Picture a patch of protein surface rich in methionine and proline, edged with threonines, a tyrosine and acidic groups. A binder has to cover the greasy part with nonpolar side chains, yet still satisfy the polar groups and exposed backbone around it. The target is a lipoyl-binding domain-containing protein from Planctomycetia, and the binder is a 65-residue minibinder. Every structure and outcome here is computed; nothing has been measured in the laboratory.

Target sequence: MFYELNGQPRDVNVLDRALEPREVTRTKADPSDPLQVAAPMPGLVVNVAVQAGDRVGRGQKLLTMEAMKMETTLYAELEGRIAELFVKPGTQVQTGELVLRMERIAEEASAPAK

Starting binder, the first parent sequence: SYSPNAVRWFRYLARELVRRLSGKERERALRKLVRVFVENVEIFAELPSNPAPPAEYLIEAIIRQ

On the target, the greasy centre is Met41, Met68 and Met70, with Pro40 and Pro42 close by. Around it lie Val37, Ala38, Thr72, Thr73, Tyr75 and Thr95, plus the acidic Glu71 and Glu77. The binder faces this site with helices 2, 3 and 4 and the loops near them. For each candidate, try to answer the question before reading on.

### Ala61 to Val with Arg64 to Gln

Ala61 sits in helix 4 of the binder and Arg64 in the loop just after it. What happens when the first grows slightly and the second loses its positive charge?

Prediction: the pair is predicted to bind worse, so the parent sequence stays as it is. Ala61 packs against the target's Met70, while Arg64 only grazes Tyr75. In the candidate, neither Val61 nor Gln64 has a reliably predicted position. Extra bulk at 61 may fit poorly, but the edits come together and the blame cannot be divided.

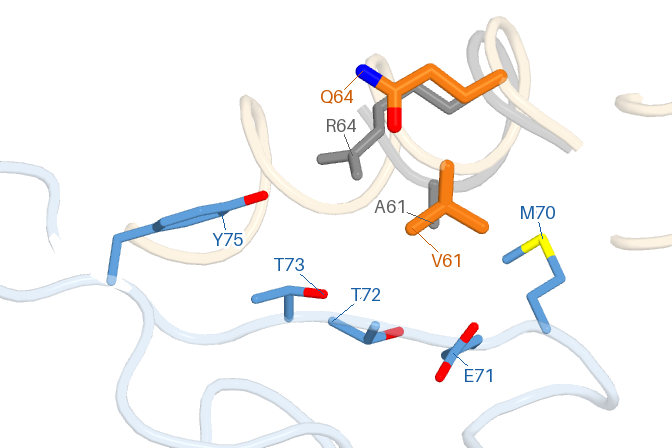
Close-up of Ala61 to Val and Arg64 to Gln, with the old side chains in gray, the new ones in orange and target residues, including Met70, Glu71 and Tyr75, in blue. In every panel, a dashed line is a polar contact in that particular model; only those that persist from model to model count as bonds in the text.

### Leu58 to Tyr

Leu58 is a helix 4 residue. Can an aromatic ring with a hydroxyl group replace its compact, nonpolar side chain?

Prediction: the edit is predicted to be harmful, and Leu58 is kept. Leucine packs against Met41 and Met68 of the target; the placement of Tyr58 is uncertain. A likely reason is that the larger, more polar side chain suits this methionine-lined spot less well.

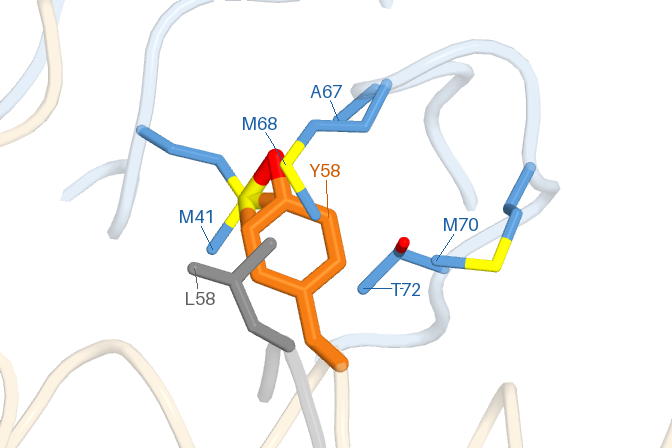
Close-up of Leu58 to Tyr, with target residues Met41, Met68, Met70 and Thr72 among those drawn.

### Glu39 to Gly with Tyr57 to Val

Glu39 lies in helix 2 and Tyr57 in helix 4. One edit removes a charged side chain, the other swaps an aromatic one for a small aliphatic one. Is the complex better off?

Prediction: the double edit is predicted to stabilize the complex, and both changes enter the parent sequence. Glu39 makes only slight contact with the target's Lys69, and Gly39 makes no lasting one. Tyr57 packs on Pro40, Thr72 and Leu74, whereas Val57 keeps only Thr72. The gain therefore arrives with fewer contacts at these positions, which do not explain it, and neither edit can claim it alone.

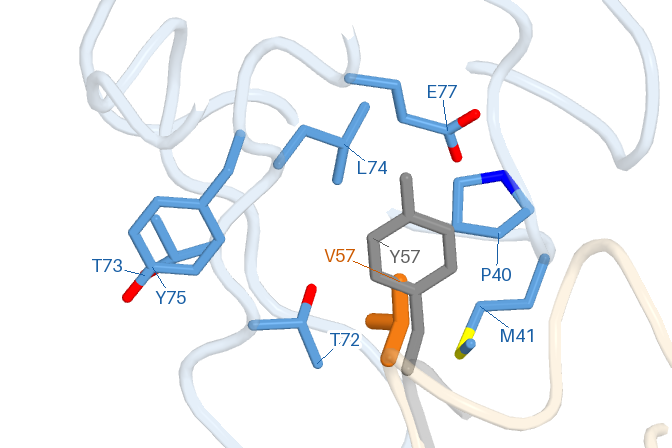
Close-up of Tyr57 to Val, with target residues Pro40, Thr72, Leu74 and Tyr75 among those drawn.

### Lys24 to Glu

Lys24 is in helix 2. Does reversing its charge matter?

Prediction: the edit is predicted to be harmless, with affinity about level with the parent sequence, which is left unchanged. Neither Lys24 nor Glu24 has a lasting contact with the target. The charge probably sits too far from the site to count for much.

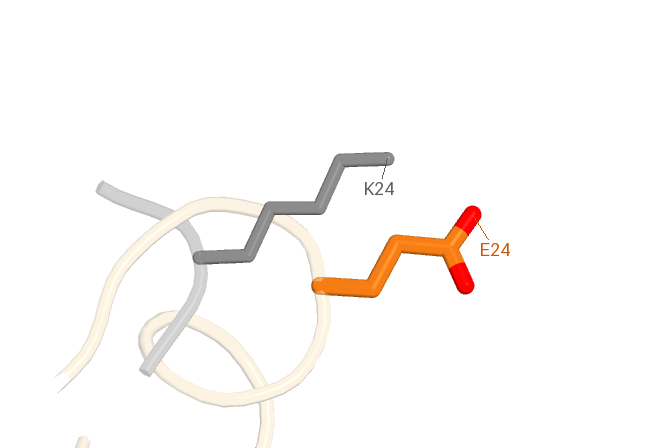
Close-up of Lys24 to Glu, where no target residue is close enough to be drawn.

### Ile43 to Arg

Ile43 belongs to helix 3. How does the complex respond when this nonpolar residue becomes long and positively charged?

Prediction: predicted affinity is lower, and Ile43 remains. Isoleucine packs against Pro42 and Met68 of the target, but Arg43 has no dependable position in the model. Placing a charge against two nonpolar residues is the probable problem.

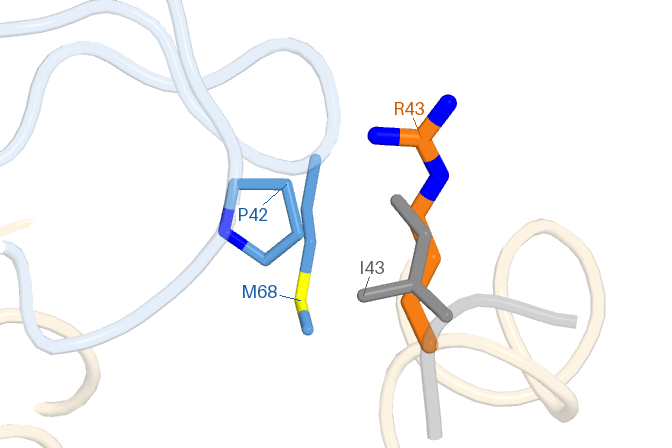
Close-up of Ile43 to Arg, with target residues Pro42 and Met68 drawn.

### Val57 to Gly

Helix 4 now carries Val57. What if its side chain is removed altogether, leaving glycine in the middle of a helix?

Prediction: the candidate is far superior by the score, and Gly57 joins the parent sequence. Val57 packs on the target's Thr72; Gly57 just brushes Thr72, Thr73 and Tyr75. Nearby, Glu56 gains packing on Tyr75, while Pro54 loses its packing on Pro40. One inference is that this spot favors very little bulk, which also fits the earlier step from tyrosine to valine.

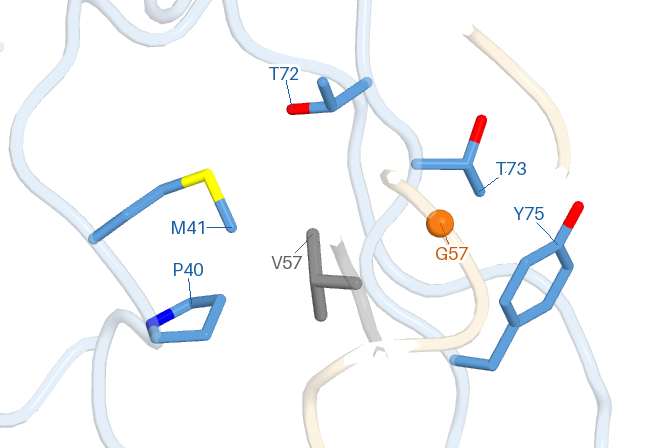
Close-up of Val57 to Gly, with target residues Pro40, Met41, Thr72, Thr73 and Tyr75 drawn.

### Ile43 to Val with Glu46 to Arg

Both residues are in helix 3. Ile43 is trimmed to a smaller aliphatic residue, and Glu46 switches from negative to positive. Is this gentler treatment of position 43 tolerated?

Prediction: the pair is predicted to destabilize the complex, so neither edit is carried forward. Val43 still packs on Pro42 and Met68, and residue 46 touches Thr95 only faintly before and after. The contacts do not explain the loss, and the two edits cannot be told apart.

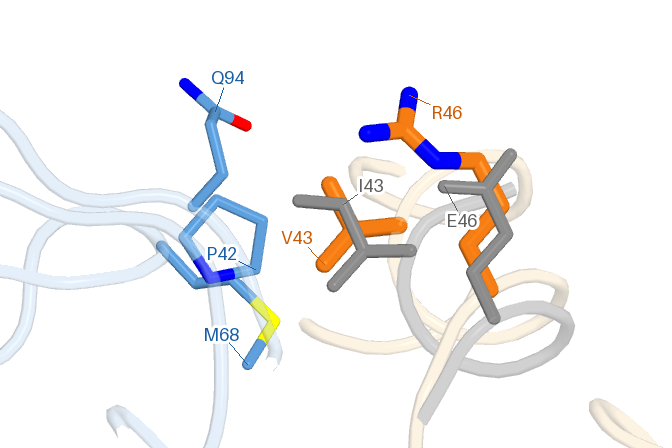
Close-up of Ile43 to Val and Glu46 to Arg, with target residues Pro42, Met68 and Gln94 drawn.

### Pro53 to Leu

Pro53 lies in the loop leading into helix 4. Should this rigid residue give way to a flexible, nonpolar one?

Prediction: the edit is predicted to be helpful, and Leu53 enters the parent sequence. Both residues pack on the target's Glu77, but the backbone of Leu53 also forms a hydrogen bond to it. Pro54 regains its packing on Pro40, while Leu58 loses its packing on Met68. The added hydrogen bond may contribute to the gain.

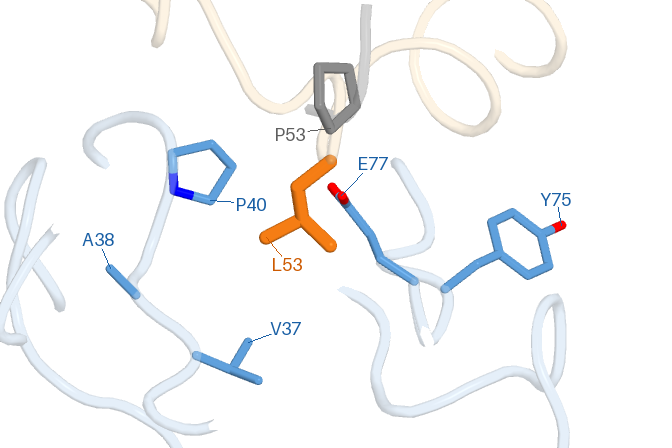
Close-up of Pro53 to Leu, with target residues Val37, Ala38, Pro40, Tyr75 and Glu77 drawn.

### Pro54 to Lys with Glu60 to Ser

Both positions are in helix 4. The first edit introduces a positive charge; the second replaces an acidic side chain with a short polar one. Does the exchange pay?

Prediction: the double edit is predicted to bind much worse, and the parent sequence keeps Pro54 and Glu60. Lys54 gives up packing on Pro40 for a salt bridge with the target's Glu77. Glu60 packs on Tyr75 and hydrogen-bonds to it, whereas Ser60 has no lasting contact. Serine may simply be too short to replace glutamate, though the share of each edit is unknown. The new salt bridge, at any rate, does not rescue the pair.

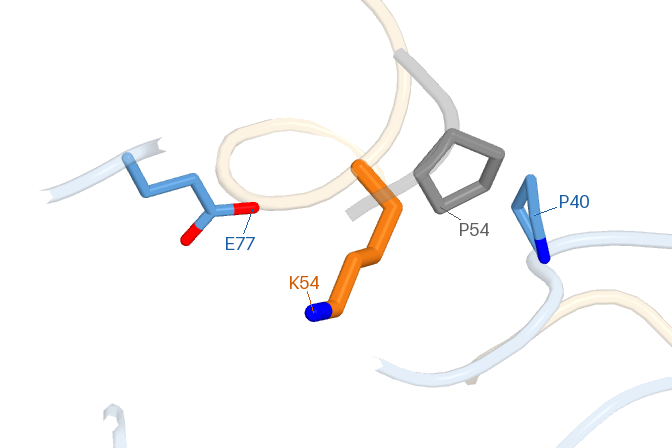
Close-up of Pro54 to Lys, with the old binder laid onto the new pose and target residues Pro40 and Glu77 drawn.

### Gln65 to Arg

Gln65 is the binder's final residue, in the loop after helix 4. What does a longer, positively charged side chain do there?

Prediction: the edit is superior by the score, and Arg65 becomes part of the parent sequence. Gln65 packs on Met70, and its side chain hydrogen-bonds to the backbone of Glu71. Arg65 keeps no lasting contact with the target. On contacts alone this should be a loss, so they leave the improvement unexplained.

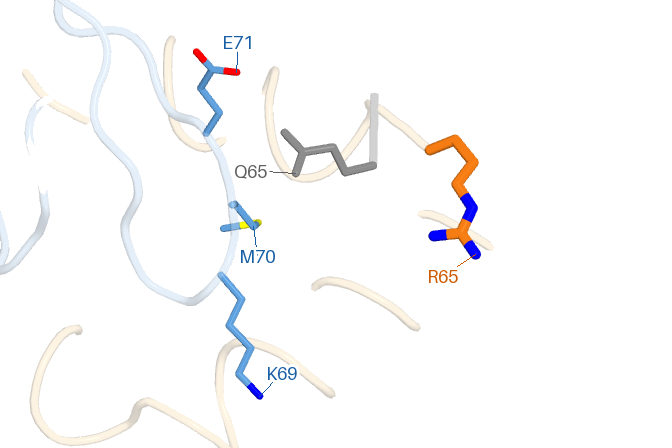
Close-up of Gln65 to Arg, with target residues Lys69, Met70 and Glu71 drawn.

### Ile43 to Glu

Position 43 in helix 3 returns, this time with a negative charge. Does the sign of the charge change the answer?

Prediction: the edit is predicted to destabilize the complex strongly, and Ile43 stays. Glu43 still packs on Pro42 and Met68, just as isoleucine does. What differs is the character of the side chain: a charge held against nonpolar neighbors is probably costly, whichever its sign.

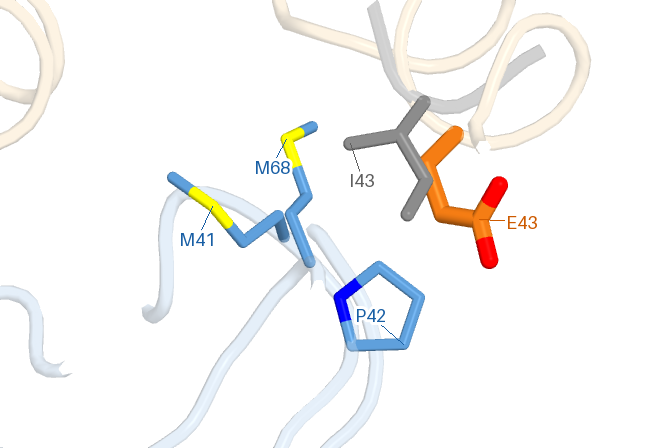
Close-up of Ile43 to Glu, with target residues Met41, Pro42 and Met68 drawn.

### Arg64 to Ile

Arg64, in the loop after helix 4, is now edited alone. Can a nonpolar side chain take over?

Prediction: predicted affinity is much lower, and Arg64 is retained. In the parent sequence, the arginine side chain hydrogen-bonds to the backbone of the target's Glu71. Isoleucine's side chain cannot form a hydrogen bond, and its position is poorly defined. Losing that polar link is a reasonable explanation.

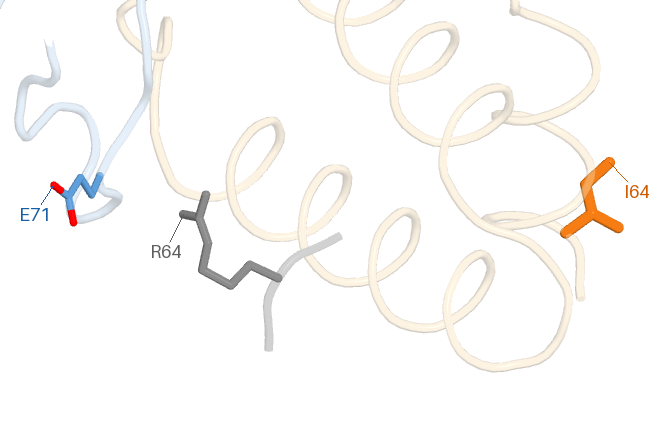
Close-up of Arg64 to Ile, with the variant laid onto the earlier design's pose and target residue Glu71 drawn.

### Asn40 to Ala

Asn40 lies in the loop between helices 2 and 3. Is its polar side chain dispensable?

Prediction: the candidate is inferior by the score, and Asn40 stays in place. Asparagine packs on the target's Met68, and so does alanine. Since that contact survives, it does not account for the drop.

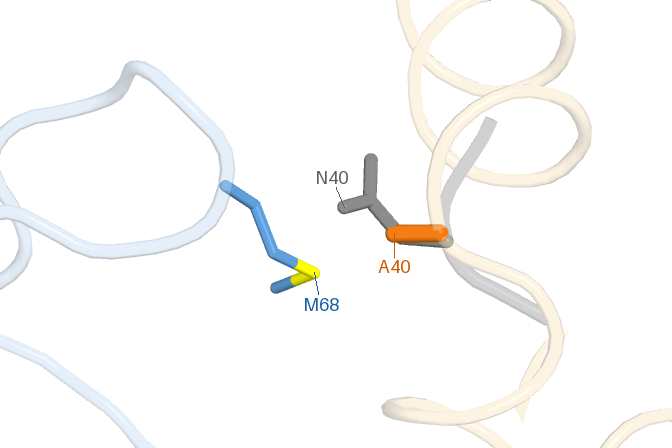
Close-up of Asn40 to Ala, with target residue Met68 drawn.

### Leu58 to Phe

Tyrosine has already been tried at position 58 of helix 4. Does an aromatic ring without the hydroxyl group fare differently?

Prediction: it is predicted to bind much worse than the parent sequence, which keeps Leu58. Leucine packs on Met41, and its backbone hydrogen-bonds to the target's Thr72. Phe58 has no clearly resolved placement. As phenylalanine is nonpolar, polarity cannot be the whole objection; aromatic bulk is the likelier one.

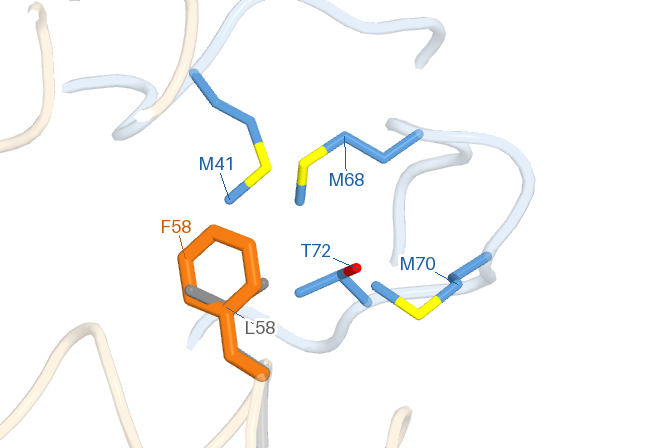
Close-up of Leu58 to Phe, with target residues Met41, Met68, Met70 and Thr72 drawn.

### Pro51 to Arg

Pro51 is in the loop before helix 4, in a region where the target offers the acidic Glu77. Is a positive charge an advantage?

Prediction: the edit is predicted to be harmful, and Pro51 remains. Proline packs on Glu77, but Arg51 makes no lasting contact with the target. Opposite charges alone evidently do not secure a predicted salt bridge here.

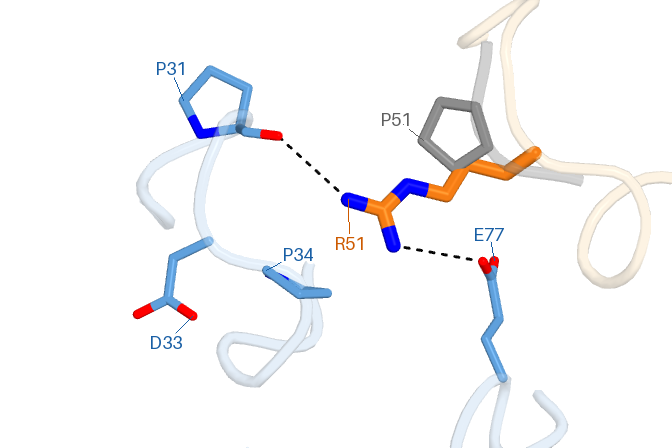
Close-up of Pro51 to Arg, with target residues Pro31, Asp33, Pro34 and Glu77 drawn.

### Pro51 to His

What if the same loop position receives an aromatic, polar ring instead?

Prediction: the edit is predicted to destabilize the complex by a wide margin, so Pro51 is kept again. The packing on Glu77 gives way to a histidine whose position the model leaves open. Loss of that packing may be part of the cause.

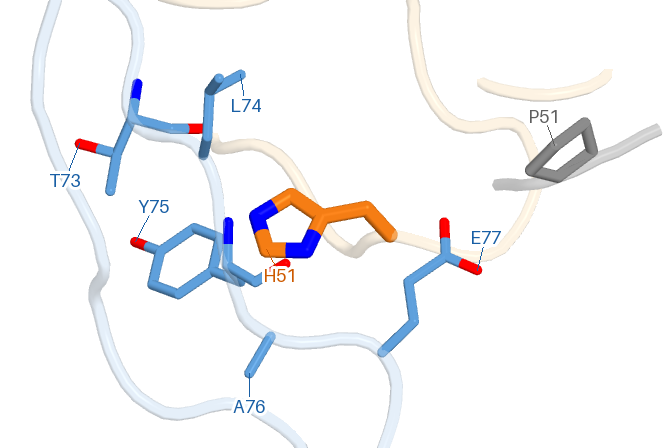
Close-up of Pro51 to His, with the variant laid onto the earlier design's pose and target residues Thr73, Leu74, Tyr75 and Glu77 among those drawn.

### Pro51 to Asn

Asparagine is small, polar and uncharged. Does it suit position 51?

Prediction: the edit is predicted to be neutral, with affinity close to that of the parent sequence, and it is not carried forward. Asn51 touches Glu77 only lightly, where proline packs on it. Elsewhere, Leu53 gains packing on Leu74, which may offset the weaker contact.

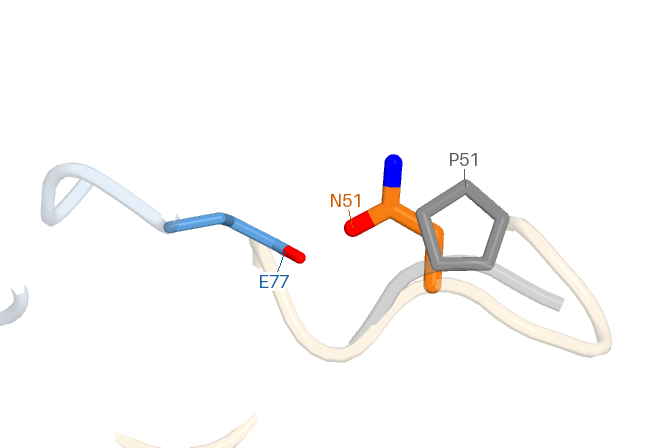
Close-up of Pro51 to Asn, with target residue Glu77 drawn.

### What this target wants from a binder

The overall best is the parent sequence as it now stands: the starting binder with Glu39 to Gly, Pro53 to Leu, Tyr57 to Gly and Gln65 to Arg. It is predicted to bind far better than the start.

Final binder sequence: SYSPNAVRWFRYLARELVRRLSGKERERALRKLVRVFVGNVEIFAELPSNPALPAEGLIEAIIRR

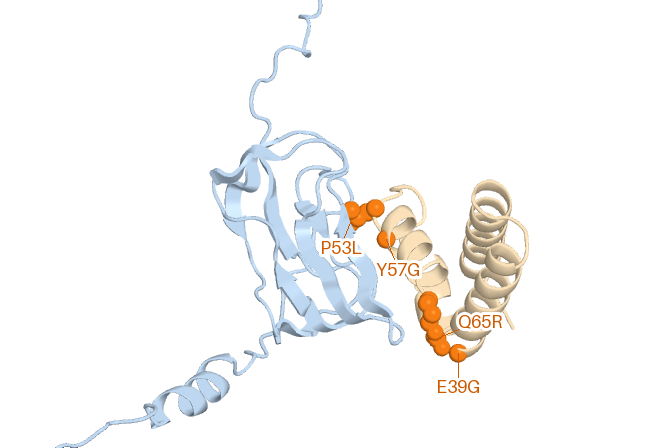
The whole final complex, with the target in pale blue, the binder in pale orange and the side chains that differ from the start shown as orange spheres.

The predictions favor a nonpolar core facing the methionines and prolines. Val36, Ile43, Phe44, Leu47, Leu58, Ala61 and Ile62 supply it. At position 43 they favor isoleucine: both charged replacements do worse, and valine does too, though only alongside another edit. At position 58 they favor leucine over either aromatic residue tried.

Around that core, polar groups appear to need specific partners. Arg64 reaches the backbone of Glu71, and replacing it is unfavorable both alone and in a pair. Glu60 engages Tyr75 and seems worth keeping, though it was tested only together with Pro54. Asn40 is also preferred over alanine, for reasons the contacts do not show.

Near Glu77, Leu53 is favored, while position 51 accepts proline or asparagine but not arginine or histidine. Position 57 favors glycine, so filling every gap is not the goal. Arg65 helps without a visible contact, a reminder that contact lists are incomplete explanations.

What to avoid, on these predictions, is charge at position 43, aromatic bulk at position 58, loss of Arg64, and trust in a new salt bridge to make up for lost packing.